The target is a UDP-N-acetylglucosamine kinase from Victivallales, or possibly one domain of it. Its site is a largely aromatic surface of strands, bordered by helix and loops, and the binder is a nanobody. All structures and outcomes here are computed, and none rests on measured binding.

Target sequence: MTPRLRMLAGPNGSGKSTLAAQLSSDYAVNLYRFLNADLLFAEVEQSHRTACPFSIDNAELVQFVARSTYPREYKRPFESGEIYIDGEDYLHFSANGINSYSVAIVADFFKEQYLKHRISFSFETVFSHPAKIDVLRRAQAAGFKTYMYFVATENPVINVNRIKERVALGGHDVPEEKTRSRYLRCMEQVRYALPYLNRAYFFDNSTEQSIYLAEYESEVGFSLHSELLPSWFRRFVLGE

Starting nanobody: EVQLVESGGGLVQAGGSLRLSCVASGISISKALLAWYRQPPGNERDWVATIYGDITSYADSVKGRFTVSRDNAKNTLYLQMNSLEPEDTATYYCWDVFLDIWGQGTLVTVSS

Numbering is sequential along each chain, without an antibody scheme. Each mutant is compared with the baseline, the best design so far. The initial baseline is the starting nanobody, which has no reliable pose on the target.

As a result of Y52M in CDR2 and F98T in CDR3, predicted affinity decreases. Both substitutions remove an aromatic ring, but neither design docks convincingly, so contacts cannot explain the loss.

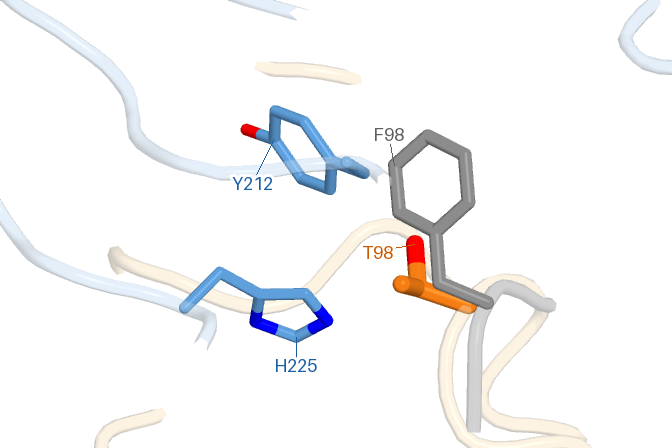
F98T near target Tyr212 and His225, with the old binder laid onto the new pose, the old side chain gray, the new one orange and target residues blue. Here and below, any dashes link polar atoms that lie close in one sampled model; the text goes by what most predictions agree on, which may be fewer bonds.

If the binder carries A32P and L33Y in CDR1, it is expected to bind less strongly. Proline restricts the backbone and tyrosine adds bulk, but the pose remains uncertain and neither can be singled out.

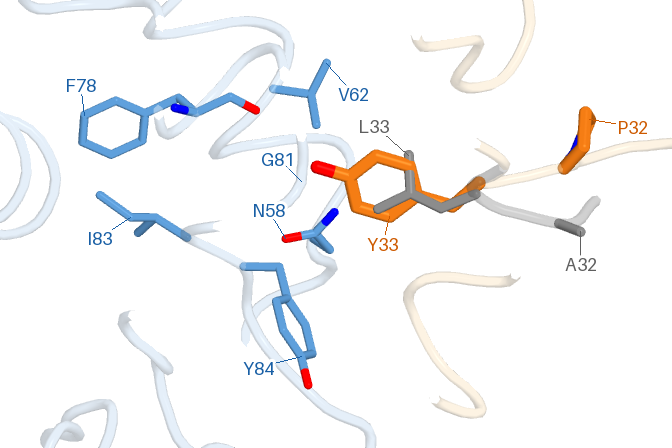
A32P and L33Y near target Asn58, Phe78 and Tyr84, with the old binder laid onto the new pose.

The binder with T50M in CDR2 underperforms the baseline in predicted binding. A small hydroxyl-bearing side chain becomes long and nonpolar, with no dependable contacts to interpret.

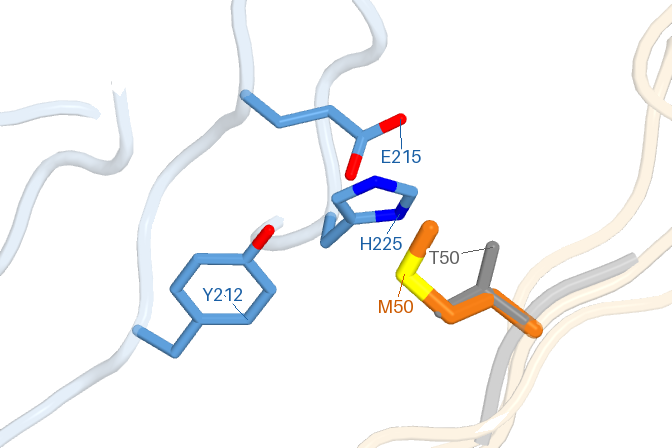
T50M near target Tyr212, Glu215 and His225, with the old binder laid onto the new pose.

With F98V alone, computed affinity falls. Valine has less reach than phenylalanine, though the unsettled pose leaves the cause open.

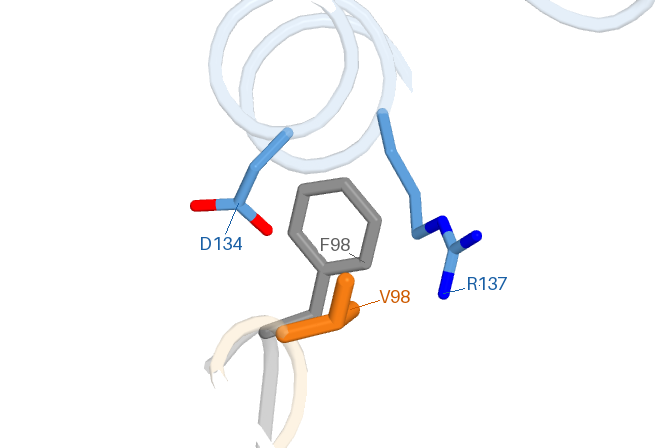
F98V near target Asp134 and Arg137, with the old binder laid onto the new pose.

Given A35R in CDR1 and Y52L in CDR2, the nanobody is predicted to bind more weakly. The pair adds a bulky charge and removes a ring, again without a credible placement on the target.

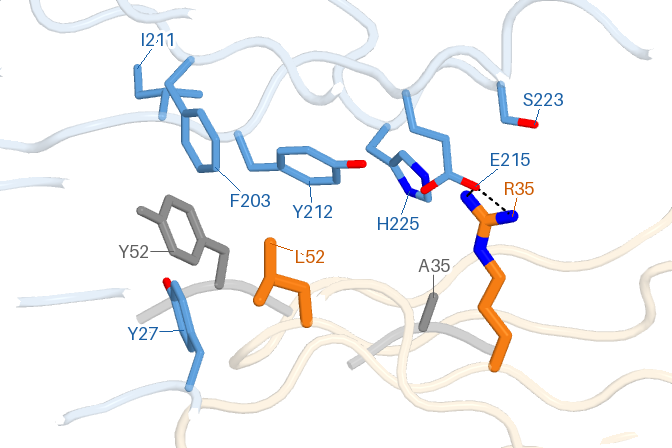
A35R and Y52L near target Tyr27, Phe203, Tyr212 and Glu215.

The D100E mutant, altered in CDR3, far outbinds the baseline in the prediction. A defined interface appears, in which binder Glu100 packs against target Arg199, forms a salt bridge with it and hydrogen-bonds to target Tyr147. The extra methylene plausibly lets the carboxylate meet the arginine with better geometry. D100E is carried forward.

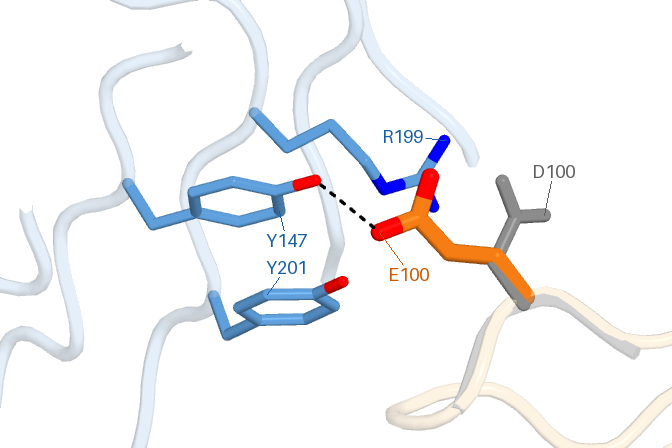
D100E with target Tyr147, Arg199 and Tyr201.

As a result of L33Y on this new baseline, predicted affinity drops sharply. Binder Leu33 rests against target Tyr212, whereas the tyrosine mutant has no trustworthy pose. A larger, rigid side chain probably does not fit here.

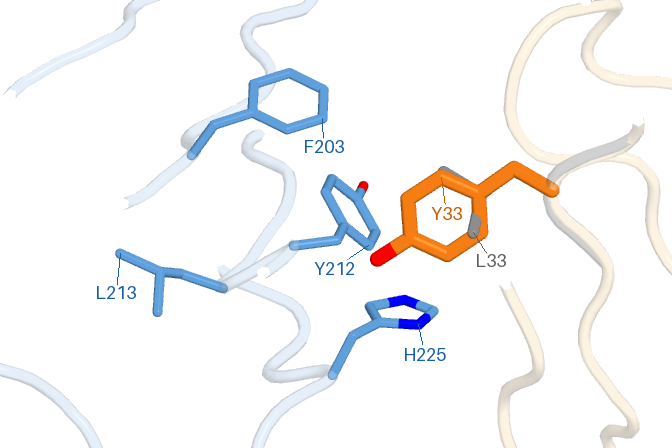
L33Y with target Phe203, Tyr212 and His225, the mutant laid onto the earlier design's pose.

If Y52F in CDR2 and V97I in CDR3 are made together, the binder is expected to bind more strongly. Binder Phe52 keeps the tyrosine's contacts with target Phe203, Ser210 and Tyr212, and trades target Ile211 for Tyr27. Binder Ile97, like valine, packs against target Tyr201 and Tyr212 and hydrogen-bonds to Tyr201 through its backbone. Binder Leu99 also gains contact with target Ala28. Shedding a hydroxyl and adding a carbon could each suit this aromatic surface, so the credit cannot be assigned. Both enter the baseline.

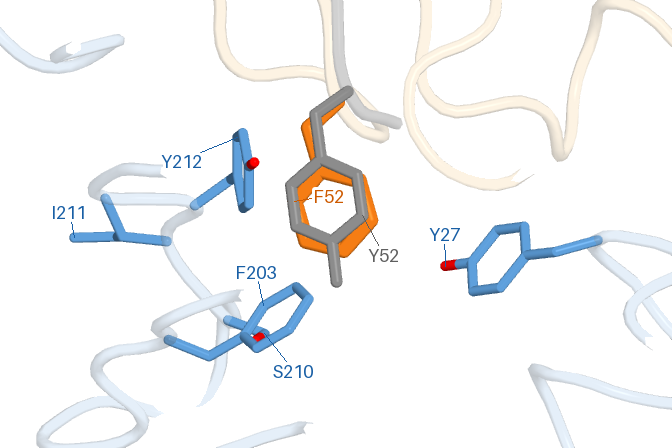
Y52F with target Tyr27, Phe203, Ser210, Ile211 and Tyr212.

The binder with I97H falls far short of the baseline in modelled binding. Isoleucine's packing against target Tyr201 and Tyr212 and its backbone hydrogen bond give way to an uncertain pose. A flat, polar imidazole is likely a poor replacement for a branched hydrocarbon against these rings.

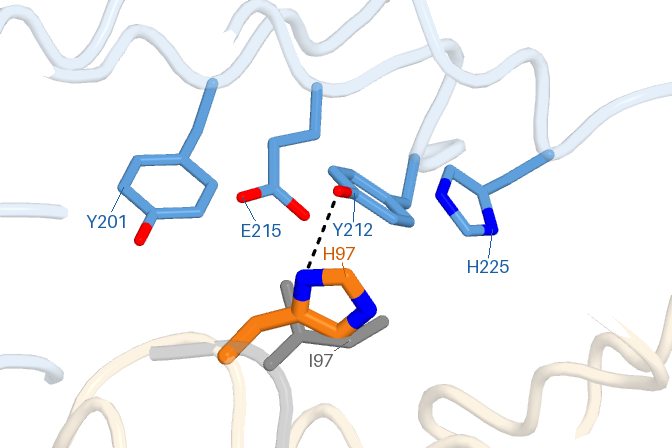
I97H with target Tyr201, Tyr212, Glu215 and His225.

With S57Y in CDR2, computed affinity decreases. Binder Ser57 hydrogen-bonds to the backbone of target His225. Tyrosine instead bonds to the backbone of target Tyr212 and lies against His225 and Ser226, while the binder's framework Tyr37 loses its hydrogen bond and packing with His225. The new contacts apparently do not repay the disruption around that histidine.

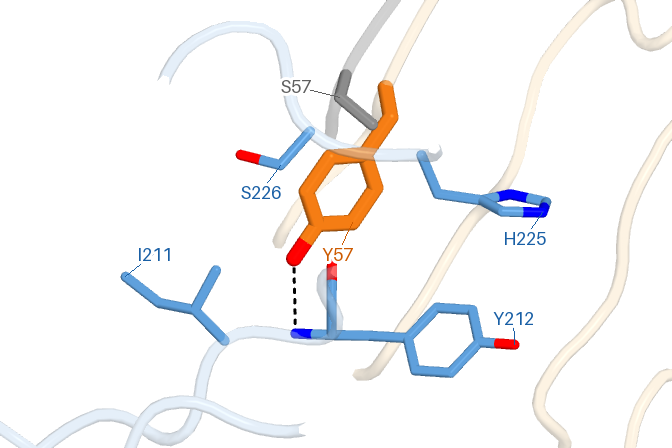
S57Y with target Ile211, Tyr212, His225 and Ser226.

If the binder takes F98D, it is predicted to bind far less strongly. Binder Phe98 occupies a pocket lined by target Leu23, Tyr27, Val29, Tyr149, Tyr201 and Phe203, and with aspartate no firm pose remains. Burying a charge in these largely nonpolar surroundings would be costly.

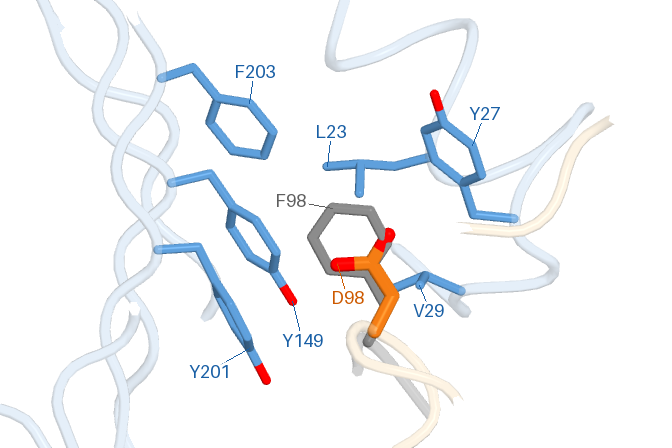
F98D with target Leu23, Tyr27, Val29, Tyr149, Tyr201 and Phe203, the mutant laid onto the earlier design's pose.

The F98W mutant also trails the baseline badly in predicted binding. Tryptophan preserves aromatic character, yet the docking becomes unreliable, which suggests that the pocket has no room for an indole.

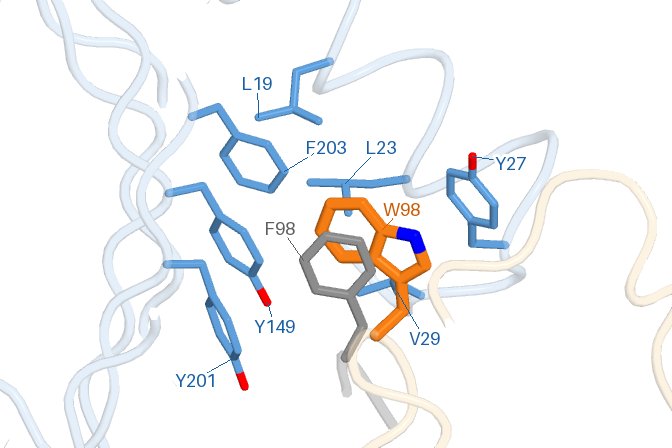
F98W with target Leu19, Leu23, Tyr27, Tyr149, Tyr201 and Phe203.

After I55T in CDR2, predicted affinity roughly holds. Binder Ile55 packs against target Gln209, and threonine hydrogen-bonds to it instead. The exchange seems about even, and the baseline keeps isoleucine.

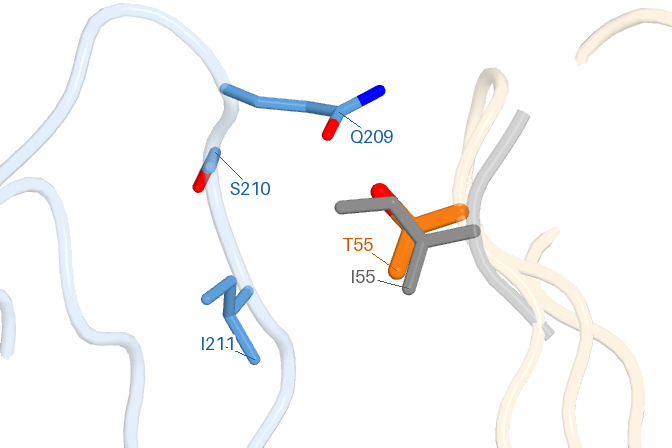
I55T with target Gln209, Ser210 and Ile211.

If F98L is introduced, the nanobody is expected to bind more tightly. Leucine retains target Tyr27, Tyr149 and Tyr201 but gives up Leu23, Val29 and Phe203. Binder Leu33 now reaches target Phe203, while binder Ile97 loses its backbone hydrogen bond. The lost contacts make the gain hard to explain, though a smaller, more adaptable side chain may let its neighbours settle better. F98L joins the baseline.

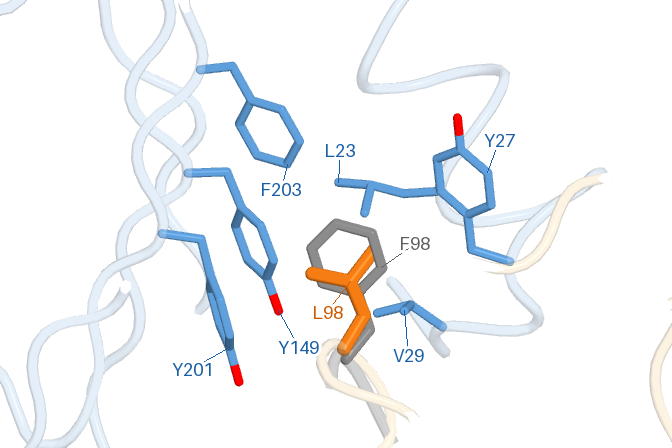
F98L with target Leu23, Tyr27, Val29, Tyr149, Tyr201 and Phe203.

The binder with L98F and E100D, both reversions, underperforms the baseline by a wide predicted margin. Binder Phe98 recovers its broader pocket contacts and binder Trp95 meets target Glu215, but binder Leu33 leaves target Phe203. Binder Asp100 still forms the salt bridge with target Arg199, so the bridge's mere presence cannot account for glutamate's advantage. The loss agrees with the earlier single substitutions, although the contacts do not explain its size.

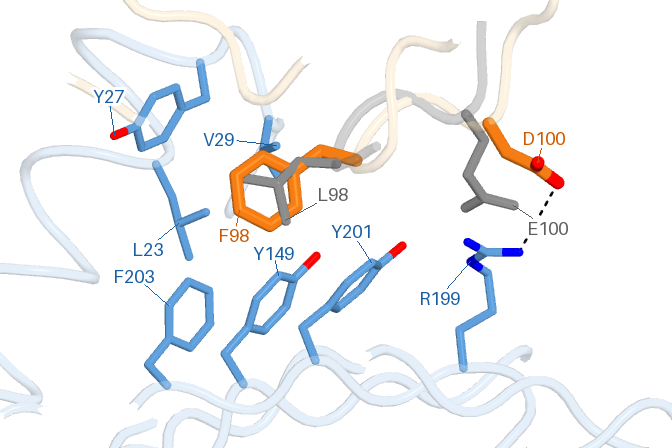
L98F and E100D with target Tyr27, Tyr149, Arg199, Tyr201 and Phe203.

As a result of L98V, computed affinity falls steeply. Leucine's packing against target Tyr27, Tyr149 and Tyr201 is replaced by an unresolved pose. Valine is nonpolar too, but it branches next to the backbone and is probably too short to fill the pocket.

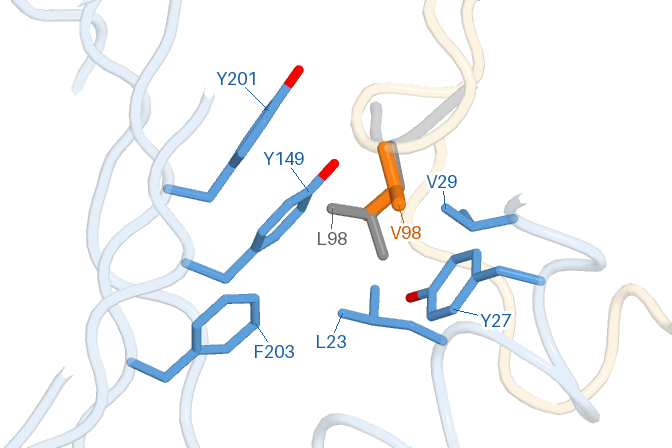
L98V with target Leu23, Tyr27, Val29, Tyr149, Tyr201 and Phe203.

The best design overall carries Y52F, V97I, F98L and D100E. It has a confidently modelled interface and is predicted to bind far better than the starting nanobody.

Final sequence: EVQLVESGGGLVQAGGSLRLSCVASGISISKALLAWYRQPPGNERDWVATIFGDITSYADSVKGRFTVSRDNAKNTLYLQMNSLEPEDTATYYCWDILLEIWGQGTLVTVSS

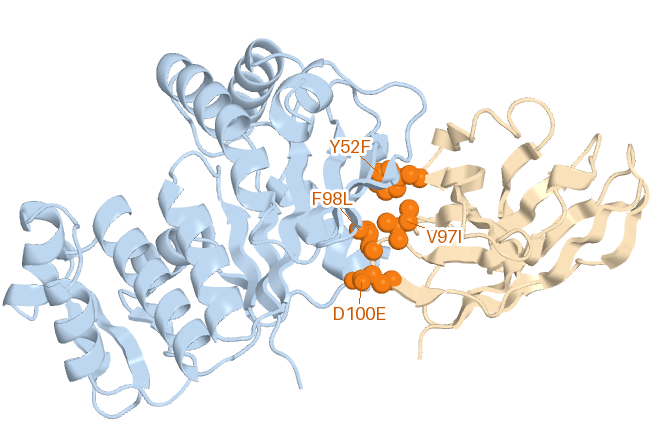
The final complex, with the target pale blue, the binder pale orange and side chains that differ from the start as orange spheres.

The predictions favor a binder that covers the target's aromatic surface with nonpolar side chains of the right size. Binder position 98 does best with leucine, against target Tyr27, Tyr149 and Tyr201, while phenylalanine is workable. Beside it, glutamate is preferred to aspartate at binder position 100, facing target Arg199. Binder Leu33 suits target Phe203 and Tyr212, and binder Phe52 and Ile97, favored as a pair, extend the cover over those rings and target Tyr27 and Tyr201.

Polar contacts surround this core. Binder Tyr37, Trp47, Thr50 and Ser57 hydrogen-bond to target His225, and binder Lys31 and Lys63 form salt bridges with target Asp26 and Glu227, respectively, though neither lysine is tested. Binder position 55 accepts isoleucine or threonine. The models argue against aspartate, tryptophan or valine at binder position 98, histidine at 97, and the bulk of tyrosine at 33 or 57.